# Redesigning a nanobody against a Chryseobacterium helix-turn-helix protein

The target was a helix-turn-helix type 11 domain-containing protein from Chryseobacterium.

Target sequence: MQDFIDSTDQKKTRKIILLKQLLTFLKMKRSKELVEKRKDFVNDYVKRNQDKQMKVIVTELTEMLFLSERTIYNIIQE

Starting nanobody, numbered sequentially along the chain: QVQLQESGGGLVQAGGSLRLSCAASGYTPGIFGTGWYRQAPGKEREFVAAIINSDDTDYADSVKGRFTISRDNAKNTVYLQMNSLKPEDTAVYYCAANKQIPSPTLYWGQGTQVTVSS

Predicted complex (target, then binder):
Amino acid sequence: MQDFIDSTDQKKTRKIILLKQLLTFLKMKRSKELVEKRKDFVNDYVKRNQDKQMKVIVTELTEMLFLSERTIYNIIQE
Amino acid sequence: QVQLQESGGGLVQAGGSLRLSCAASGYTPGIFGTGWYRQAPGKEREFVAAIINSDDTDYADSVKGRFTISRDNAKNTVYLQMNSLKPEDTAVYYCAANKQIPSPTLYWGQGTQVTVSS
Repeated sequence: MQDFIDSTDQKKTRKIILLKQLLTFLKMKRSKELVEKRKDFVNDYVKRNQDKQMKVIVTELTEMLFLSERTIYNIIQE
Repeated sequence: QVQLQESGGGLVQAGGSLRLSCAASGYTPGIFGTGWYRQAPGKEREFVAAIINSDDTDYADSVKGRFTISRDNAKNTVYLQMNSLKPEDTAVYYCAANKQIPSPTLYWGQGTQVTVSS
């Protein structure tokens, strides 16, 4: 009885740890893909609208992507 | 068509709290995100906070840590919890929704006044 209870607790702990590791990996991978896709869109929009002031471009991007001005400027700098 | 109705504005003393609501109605499939903008008298409209369909959020630096955006999909409603309010938060607050399908369209509410007194 004691060995069975201890073995079951160890299996639950290992499953929880593995699940957390998998969720962290999936979250990180999805975040990386999202960041790259945003960067491509932002840089393309800036190139296509070079006739506008940067402040105007950034304001328009907040409305299209629903990101803060700081986030958009950070994307442009990278 | 999408209609947005803000509510929850009013007069509050500095340090106080308010919760704004943005209820969406009409044909809402295709909305990518919902956000809040604000405009004080004599100033340009500025981004405050937004939440997109993946539940990712972003905030203006001036409100980060004090304001929290959240969503209730069952009610088609987005909330802005505003804590530690300052007189410089005084503005008309507008809800905005970005619908990407069938074509990119930005919808605005009529605005709700928030006044923070010292």

Binding was never measured; all structures and outcomes here are computed predictions.

## Round 1: Asp58Ser

Asp58Ser greatly loosened the binder's predicted hold, so the starting design remained the incumbent. In CDR2, Asp58 had packed against the target's Leu67 and Ser68 and hydrogen-bonded to Thr71 and to Ser68, including its backbone. The variant could not be placed reliably. Serine, shorter and uncharged, probably could not reproduce the carboxylate's bonds.

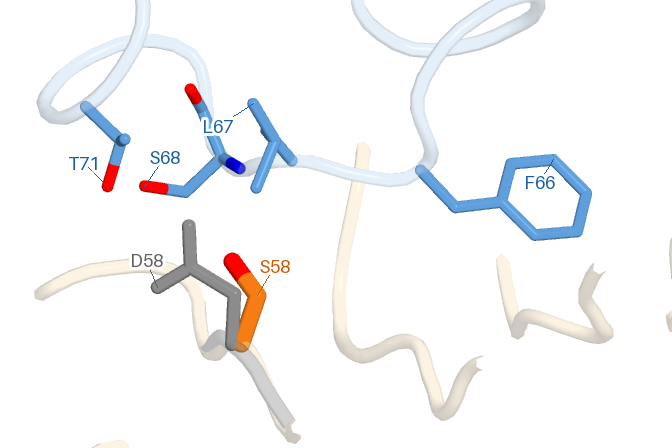
Asp58Ser on the earlier pose near target Phe66, Leu67, Ser68 and Thr71, with the old side chain gray, the new one orange and target residues blue. These views use one predicted model apiece and draw its polar contacts as dashes; the text counts only contacts that most of the models share.

## Round 2: Asn98Leu

With Asn98Leu applied, predicted binding went down sharply, and the replacement was dropped. In CDR3, Asn98 had touched the target's Phe66 and hydrogen-bonded to the backbone of Glu63 and Met64. Leucine yielded no trustworthy complex, perhaps because a bulky, branched hydrocarbon fitted badly against that polar backbone.

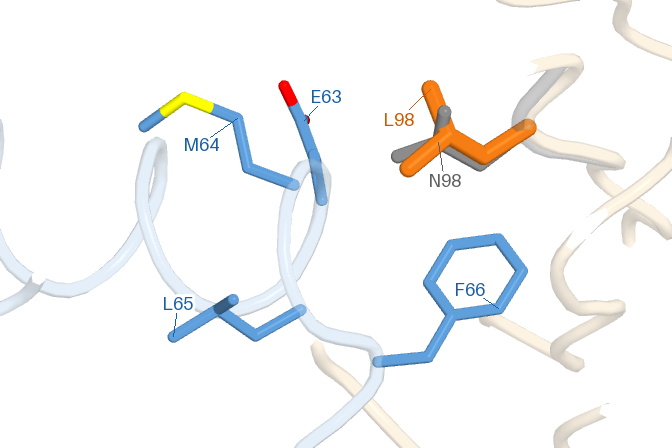
Asn98Leu on the earlier pose, beside target Glu63, Met64, Leu65 and Phe66.

## Round 3: Gln100Asp

When the binder carried Gln100Asp, its predicted affinity rose, making this the new incumbent. Gln100, in CDR3, had only grazed the target's Met64, and aspartate made no lasting contact, but the pose shifted. Binder Ile101 gained packing on target Leu34 and Leu65, while binder Phe32 left Leu65. Binder Tyr37 traded hydrogen bonds to target Thr62 and Glu63 for packing on Phe66. The benefit therefore seemed indirect.

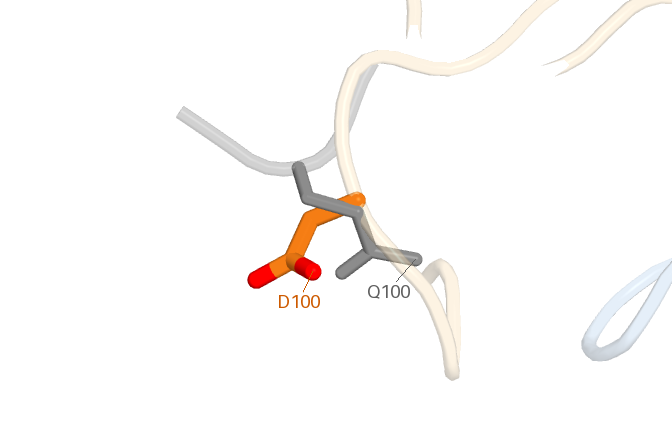
Gln100Asp, with the old binder laid onto the new pose and no target residue near enough to draw.

## Round 4: Phe32Ile/Ile52Val/Pro102Leu

Phe32Ile/Ile52Val/Pro102Leu against the incumbent: a large predicted advantage to the incumbent. The pose moved, and CDR1 position 32 went from brushing the target's Leu34 to packing on Leu26. In CDR2, Val52 kept isoleucine's contact with target Phe66. In CDR3, Pro102 had rested on target Phe41, whereas leucine merely skimmed Leu19. Binder Ile101 exchanged target Leu34 and Leu65 for Leu22, and binder Tyr37 lost Phe66. Leaving this hydrophobic patch may have been costly, though no single replacement could be blamed.

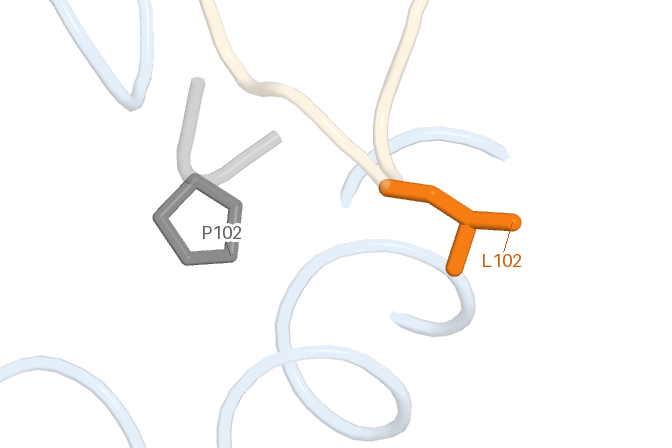
Pro102Leu, with the old binder laid onto the new pose and no target residue within drawing range.

## Round 5: Asn53Phe/Asp58Glu/Leu106Ile

Asn53Phe/Asp58Glu/Leu106Ile loosened the modelled grip and was set aside. In CDR2, Phe53 reached the target's Arg30 where asparagine had made no stable contact, and Glu58 preserved the hydrogen bonds to Ser68 and Thr71. In CDR3, Ile106 kept leucine's contact with target Glu63 but lost Phe66. Binder Ile101 gained target Arg38, while binder Ser103 lost its backbone-to-backbone hydrogen bond with Met64. The new packing apparently did not cover these losses.

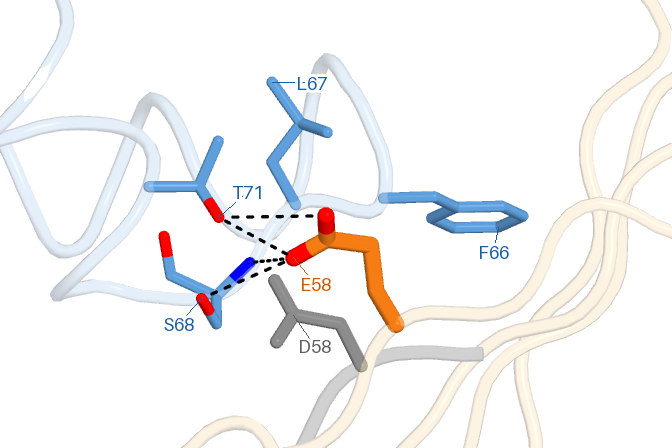
Asp58Glu beside target Phe66, Leu67, Ser68 and Thr71.

## Round 6: Ser54Glu/Asp56Glu/Leu106Ala

Once Ser54Glu/Asp56Glu/Leu106Ala was applied, predicted binding went up, and the variant became the incumbent. Neither CDR2 position had engaged the target steadily before. Now Glu54 packed and formed a salt bridge with the target's Lys27, and Glu56 paired with Arg38. Ala106 kept target Phe66 but gave up Glu63; binder Tyr37 lost Phe66, and binder Asp58 lost Leu67. Long acidic side chains plausibly suited the basic residues, but the three replacements shared the credit.

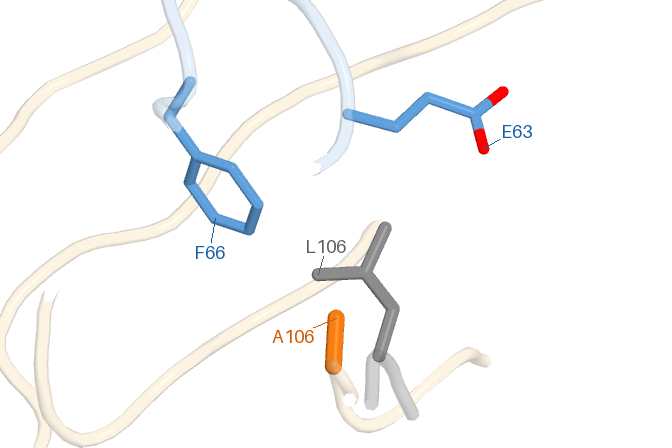
Leu106Ala beside target Glu63 and Phe66.

## Round 7: Gly35Phe

With Gly35Phe, the binder's expected affinity fell steeply, and the incumbent stayed. Gly35, in CDR1, had lain just within reach of the target's Phe66. The variant had no dependable pose, suggesting that a ring here took up space the target's own ring needed.

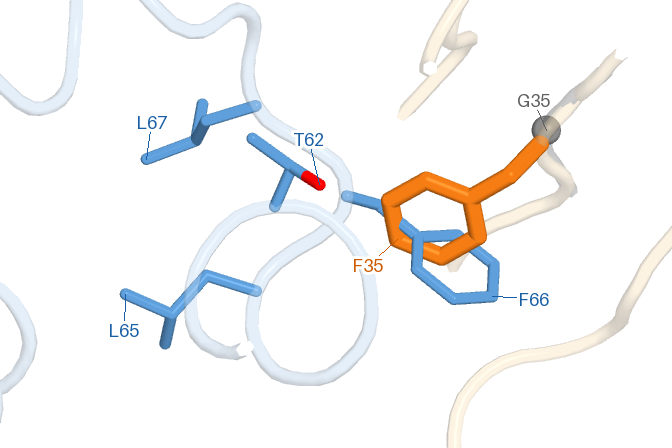
Gly35Phe on the earlier pose, near target Thr62, Leu65, Phe66 and Leu67.

## Round 8: Glu56Asp

Glu56Asp against the incumbent was a predicted tie, so glutamate stayed. The shorter aspartate lost the salt bridge to the target's Arg38 and only brushed Ser31. That bridge evidently contributed little alone, so it was unlikely to explain the gain in round 6.

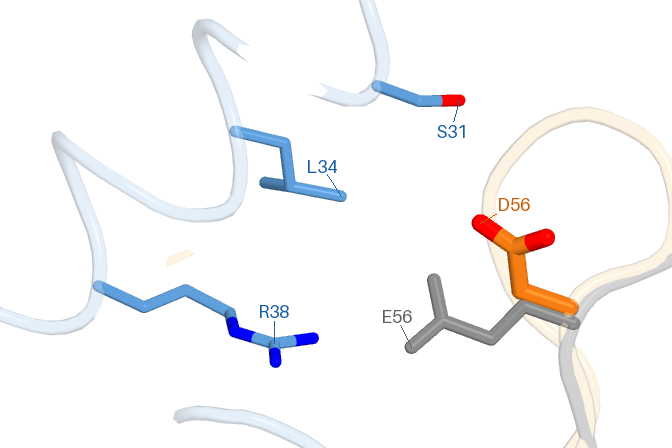
Glu56Asp near target Ser31, Leu34 and Arg38.

## Round 9: Asn98Ile

Asn98Ile made the predicted hold far looser and was discarded. The incumbent's Asn98 packed on the target's Phe66, whereas isoleucine left the binding pose uncertain. As with leucine, a branched hydrophobic side chain seemed hard to accommodate here.

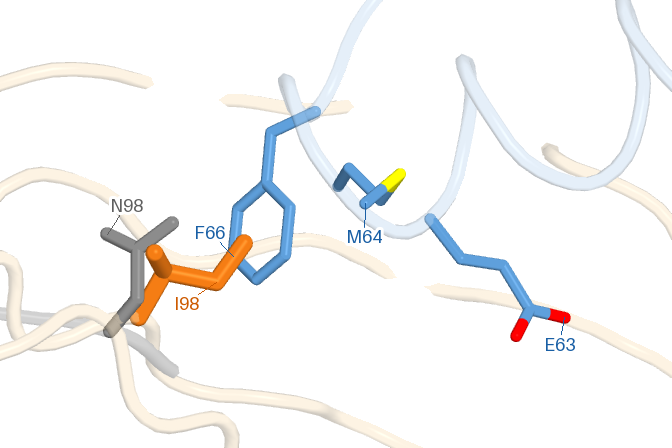
Asn98Ile on the earlier pose, beside target Glu63, Met64 and Phe66.

## Round 10: Glu56Ile/Asn98Lys/Ser103Gln

With Glu56Ile/Asn98Lys/Ser103Gln in place, computed binding went down, and the incumbent stood. Ile56 swapped the salt bridge to the target's Arg38 for packing on Ser31. Flexible Lys98 kept target Phe66, packed on Met64 and hydrogen-bonded to the backbone of Glu63 and Met64. Gln103, however, lost serine's backbone bond to Met64.

Binder Tyr37 and Ile52 gained target Phe66 and Leu34 respectively, binder Ala106 lost Phe66, and binder Lys64 approached the like-charged target Arg70. Repulsion and the missing backbone bond may have outweighed the gains.

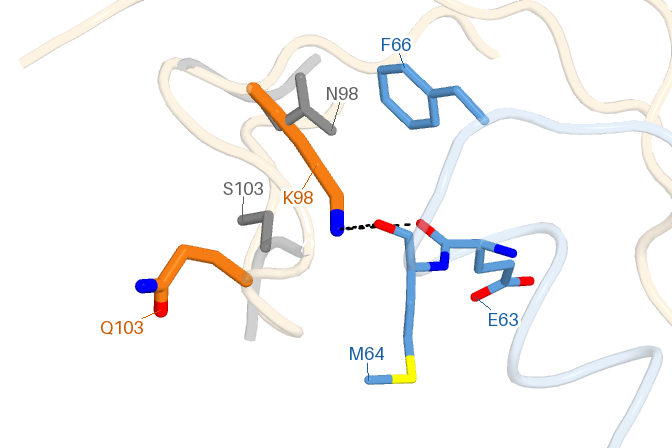
Asn98Lys and Ser103Gln near target Glu63, Met64 and Phe66.

## Round 11: Asp58Tyr/Asp100Leu/Ile101Leu

Carrying Asp58Tyr/Asp100Leu/Ile101Leu, the binder fell far in predicted affinity, and the set was rejected. Asp58 had bonded to the target's Ser68 and Thr71, Asp100 had grazed Lys37, and Ile101 had packed on Leu34 and Leu65 while its backbone bonded to Lys37. No credible pose emerged. Given round 1, losing the carboxylate at 58 was a likely cause, though it was not isolated here.

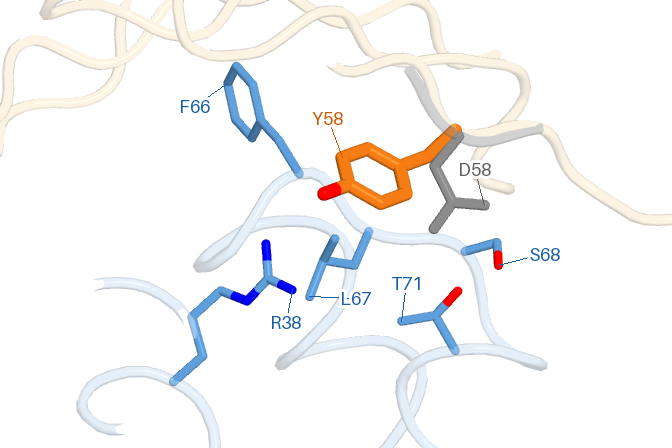
Asp58Tyr on the earlier pose, near target Arg38, Phe66, Leu67, Ser68 and Thr71.

## Round 12: Gly33Asn/Asn98Ala/Ile101Leu

Gly33Asn/Asn98Ala/Ile101Leu against the incumbent: the predicted advantage went to the variant, which took over. In CDR1, Asn33 packed on the target's Phe66, which glycine had scarcely touched, and little Ala98 retained that same contact. Leu101 kept target Leu65, gave up Leu34 and the Lys37 bond, and also reached Phe66. Binder Pro102 gained target Leu65, while binder Phe32 and Glu54 lost packing on Leu34 and Lys27 respectively. Closer enclosure of Leu65 and Phe66 probably helped, though the replacements' separate effects were unknown.

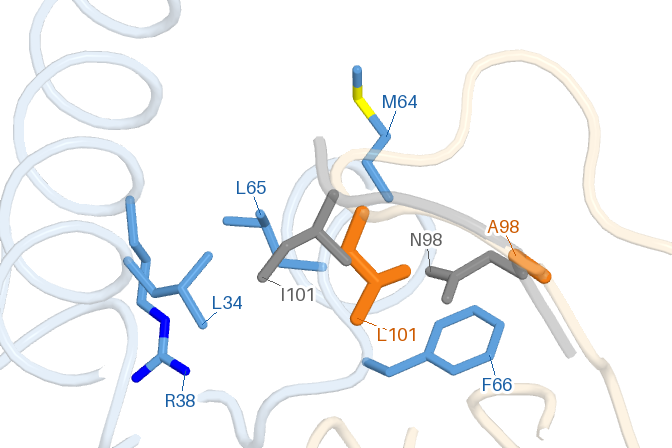
Ile101Leu and Asn98Ala near target Leu34, Arg38, Met64, Leu65 and Phe66.

## Round 13: Pro102Val

Pro102Val loosened the modelled hold, so proline stayed. It had packed on the target's Phe41 and Leu65; valine met Lys37 instead. Binder Leu101 slid from target Leu65 and Phe66 to Leu34, binder Ser103 lost its bond to Met64, and binder Lys64 neared target Arg70. Proline's rigid ring probably held CDR3 in a shape that served its neighbours too.

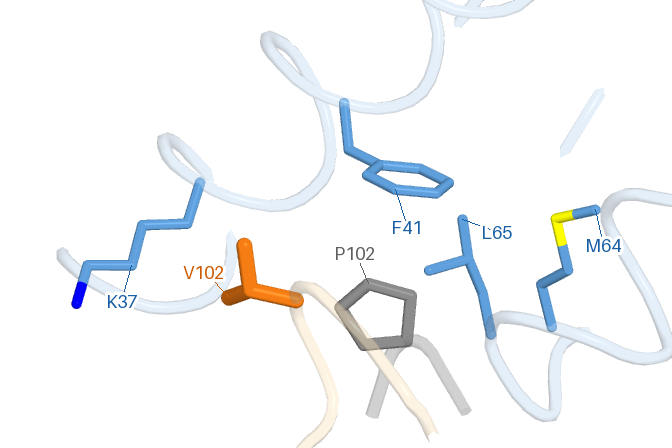
Pro102Val near target Lys37, Phe41, Met64 and Leu65.

## Round 14: Tyr59Glu

With Tyr59Glu applied, predicted binding stayed flat, and tyrosine was retained. Both residues at this CDR2 position only skirted the target's Ser68, so there seemed little to gain or lose.

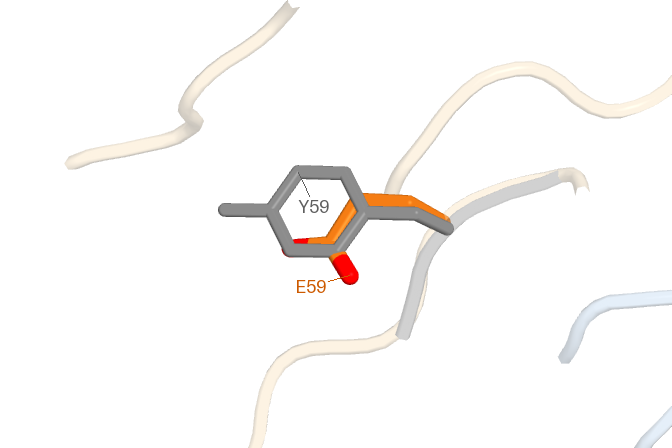
Tyr59Glu, with no target residue close enough to show.

## Round 15: Ala97Ile

When the binder carried Ala97Ile, its expected affinity held steady, leaving the incumbent unchanged. Isoleucine, like alanine, made only glancing contact with the target's Phe66. Extra bulk at this CDR3 position may have pointed away from the interface.

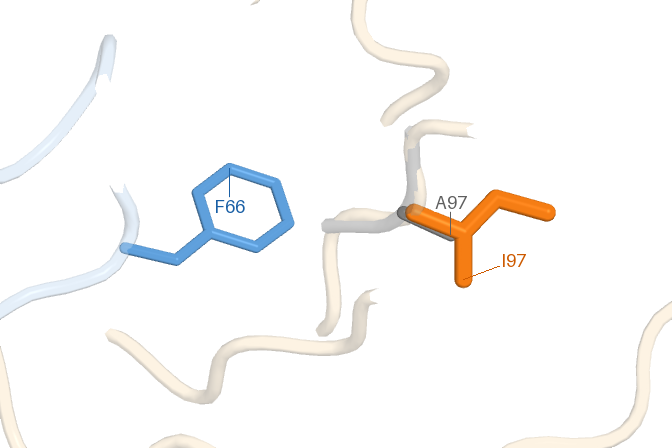
Ala97Ile near target Phe66.

## Round 16: Thr34Met

Thr34Met against the incumbent was a predicted draw and was not kept. Both CDR1 side chains lay at the fringe of the target's Phe66. Binder Asn33 lost its packing on that ring, suggesting that this particular contact was dispensable.

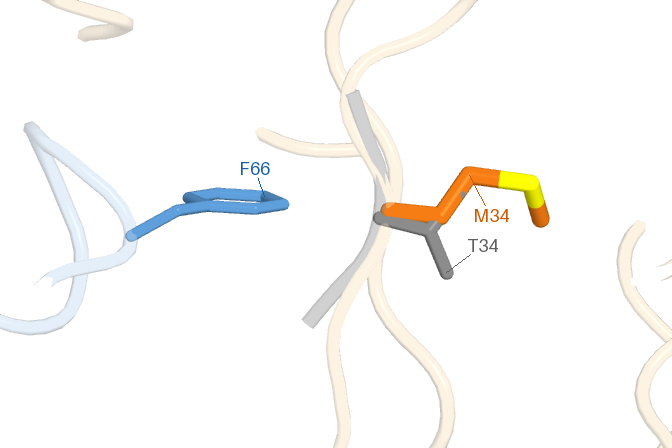
Thr34Met near target Phe66.

## The resulting design

The round 12 incumbent was the best overall, with a confidently modelled interface and far stronger predicted binding than the start. It carried Gly33Asn/Ser54Glu/Asp56Glu/Asn98Ala/Gln100Asp/Ile101Leu/Leu106Ala.

Final sequence: QVQLQESGGGLVQAGGSLRLSCAASGYTPGIFNTGWYRQAPGKEREFVAAIINEDETDYADSVKGRFTISRDNAKNTVYLQMNSLKPEDTAVYYCAAAKDLPSPTAYWGQGTQVTVSS

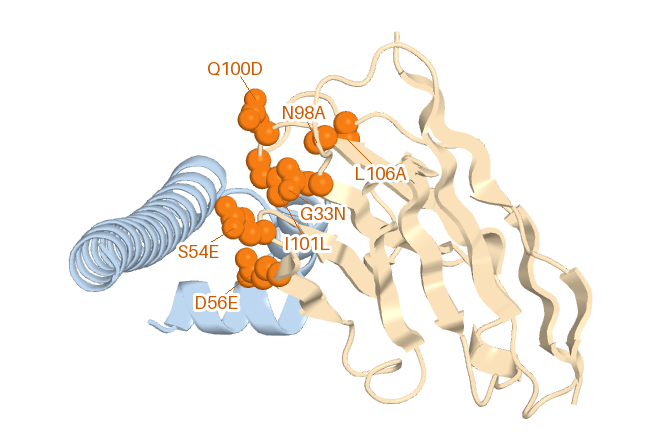
The final complex, with the target pale blue, the binder pale orange and side chains that differ from the start as orange spheres.

## What this target wants from a binder

The predictions favored a close, largely nonpolar pocket around the target's loop residue Phe66, lined by binder Phe47, Ala50, Ile52, Ala96, Ala98, Leu101 and Ala106. Binder Leu101 and rigid Pro102 covered target Leu65, with proline also meeting Phe41, while the backbone of binder Ser103 bonded to Met64.

Among polar contacts, they favored a carboxylate at binder position 58, preferably aspartate, facing target Ser68 and Thr71. Aspartate at 100 helped, apparently indirectly. In the framework, Tyr37 bonded to the backbone of target Thr62, and Arg45 and Asp61 formed salt bridges with target Glu63 and Arg70, although none was tested by replacement. The bridge from binder Glu56 to target Arg38 appeared optional.

The predictions argued against a large ring at binder position 35, leucine or isoleucine at 98, and removing either the acid at 58 or the proline at 102. The replacements tried at 34, 59 and 97 made no appreciable difference.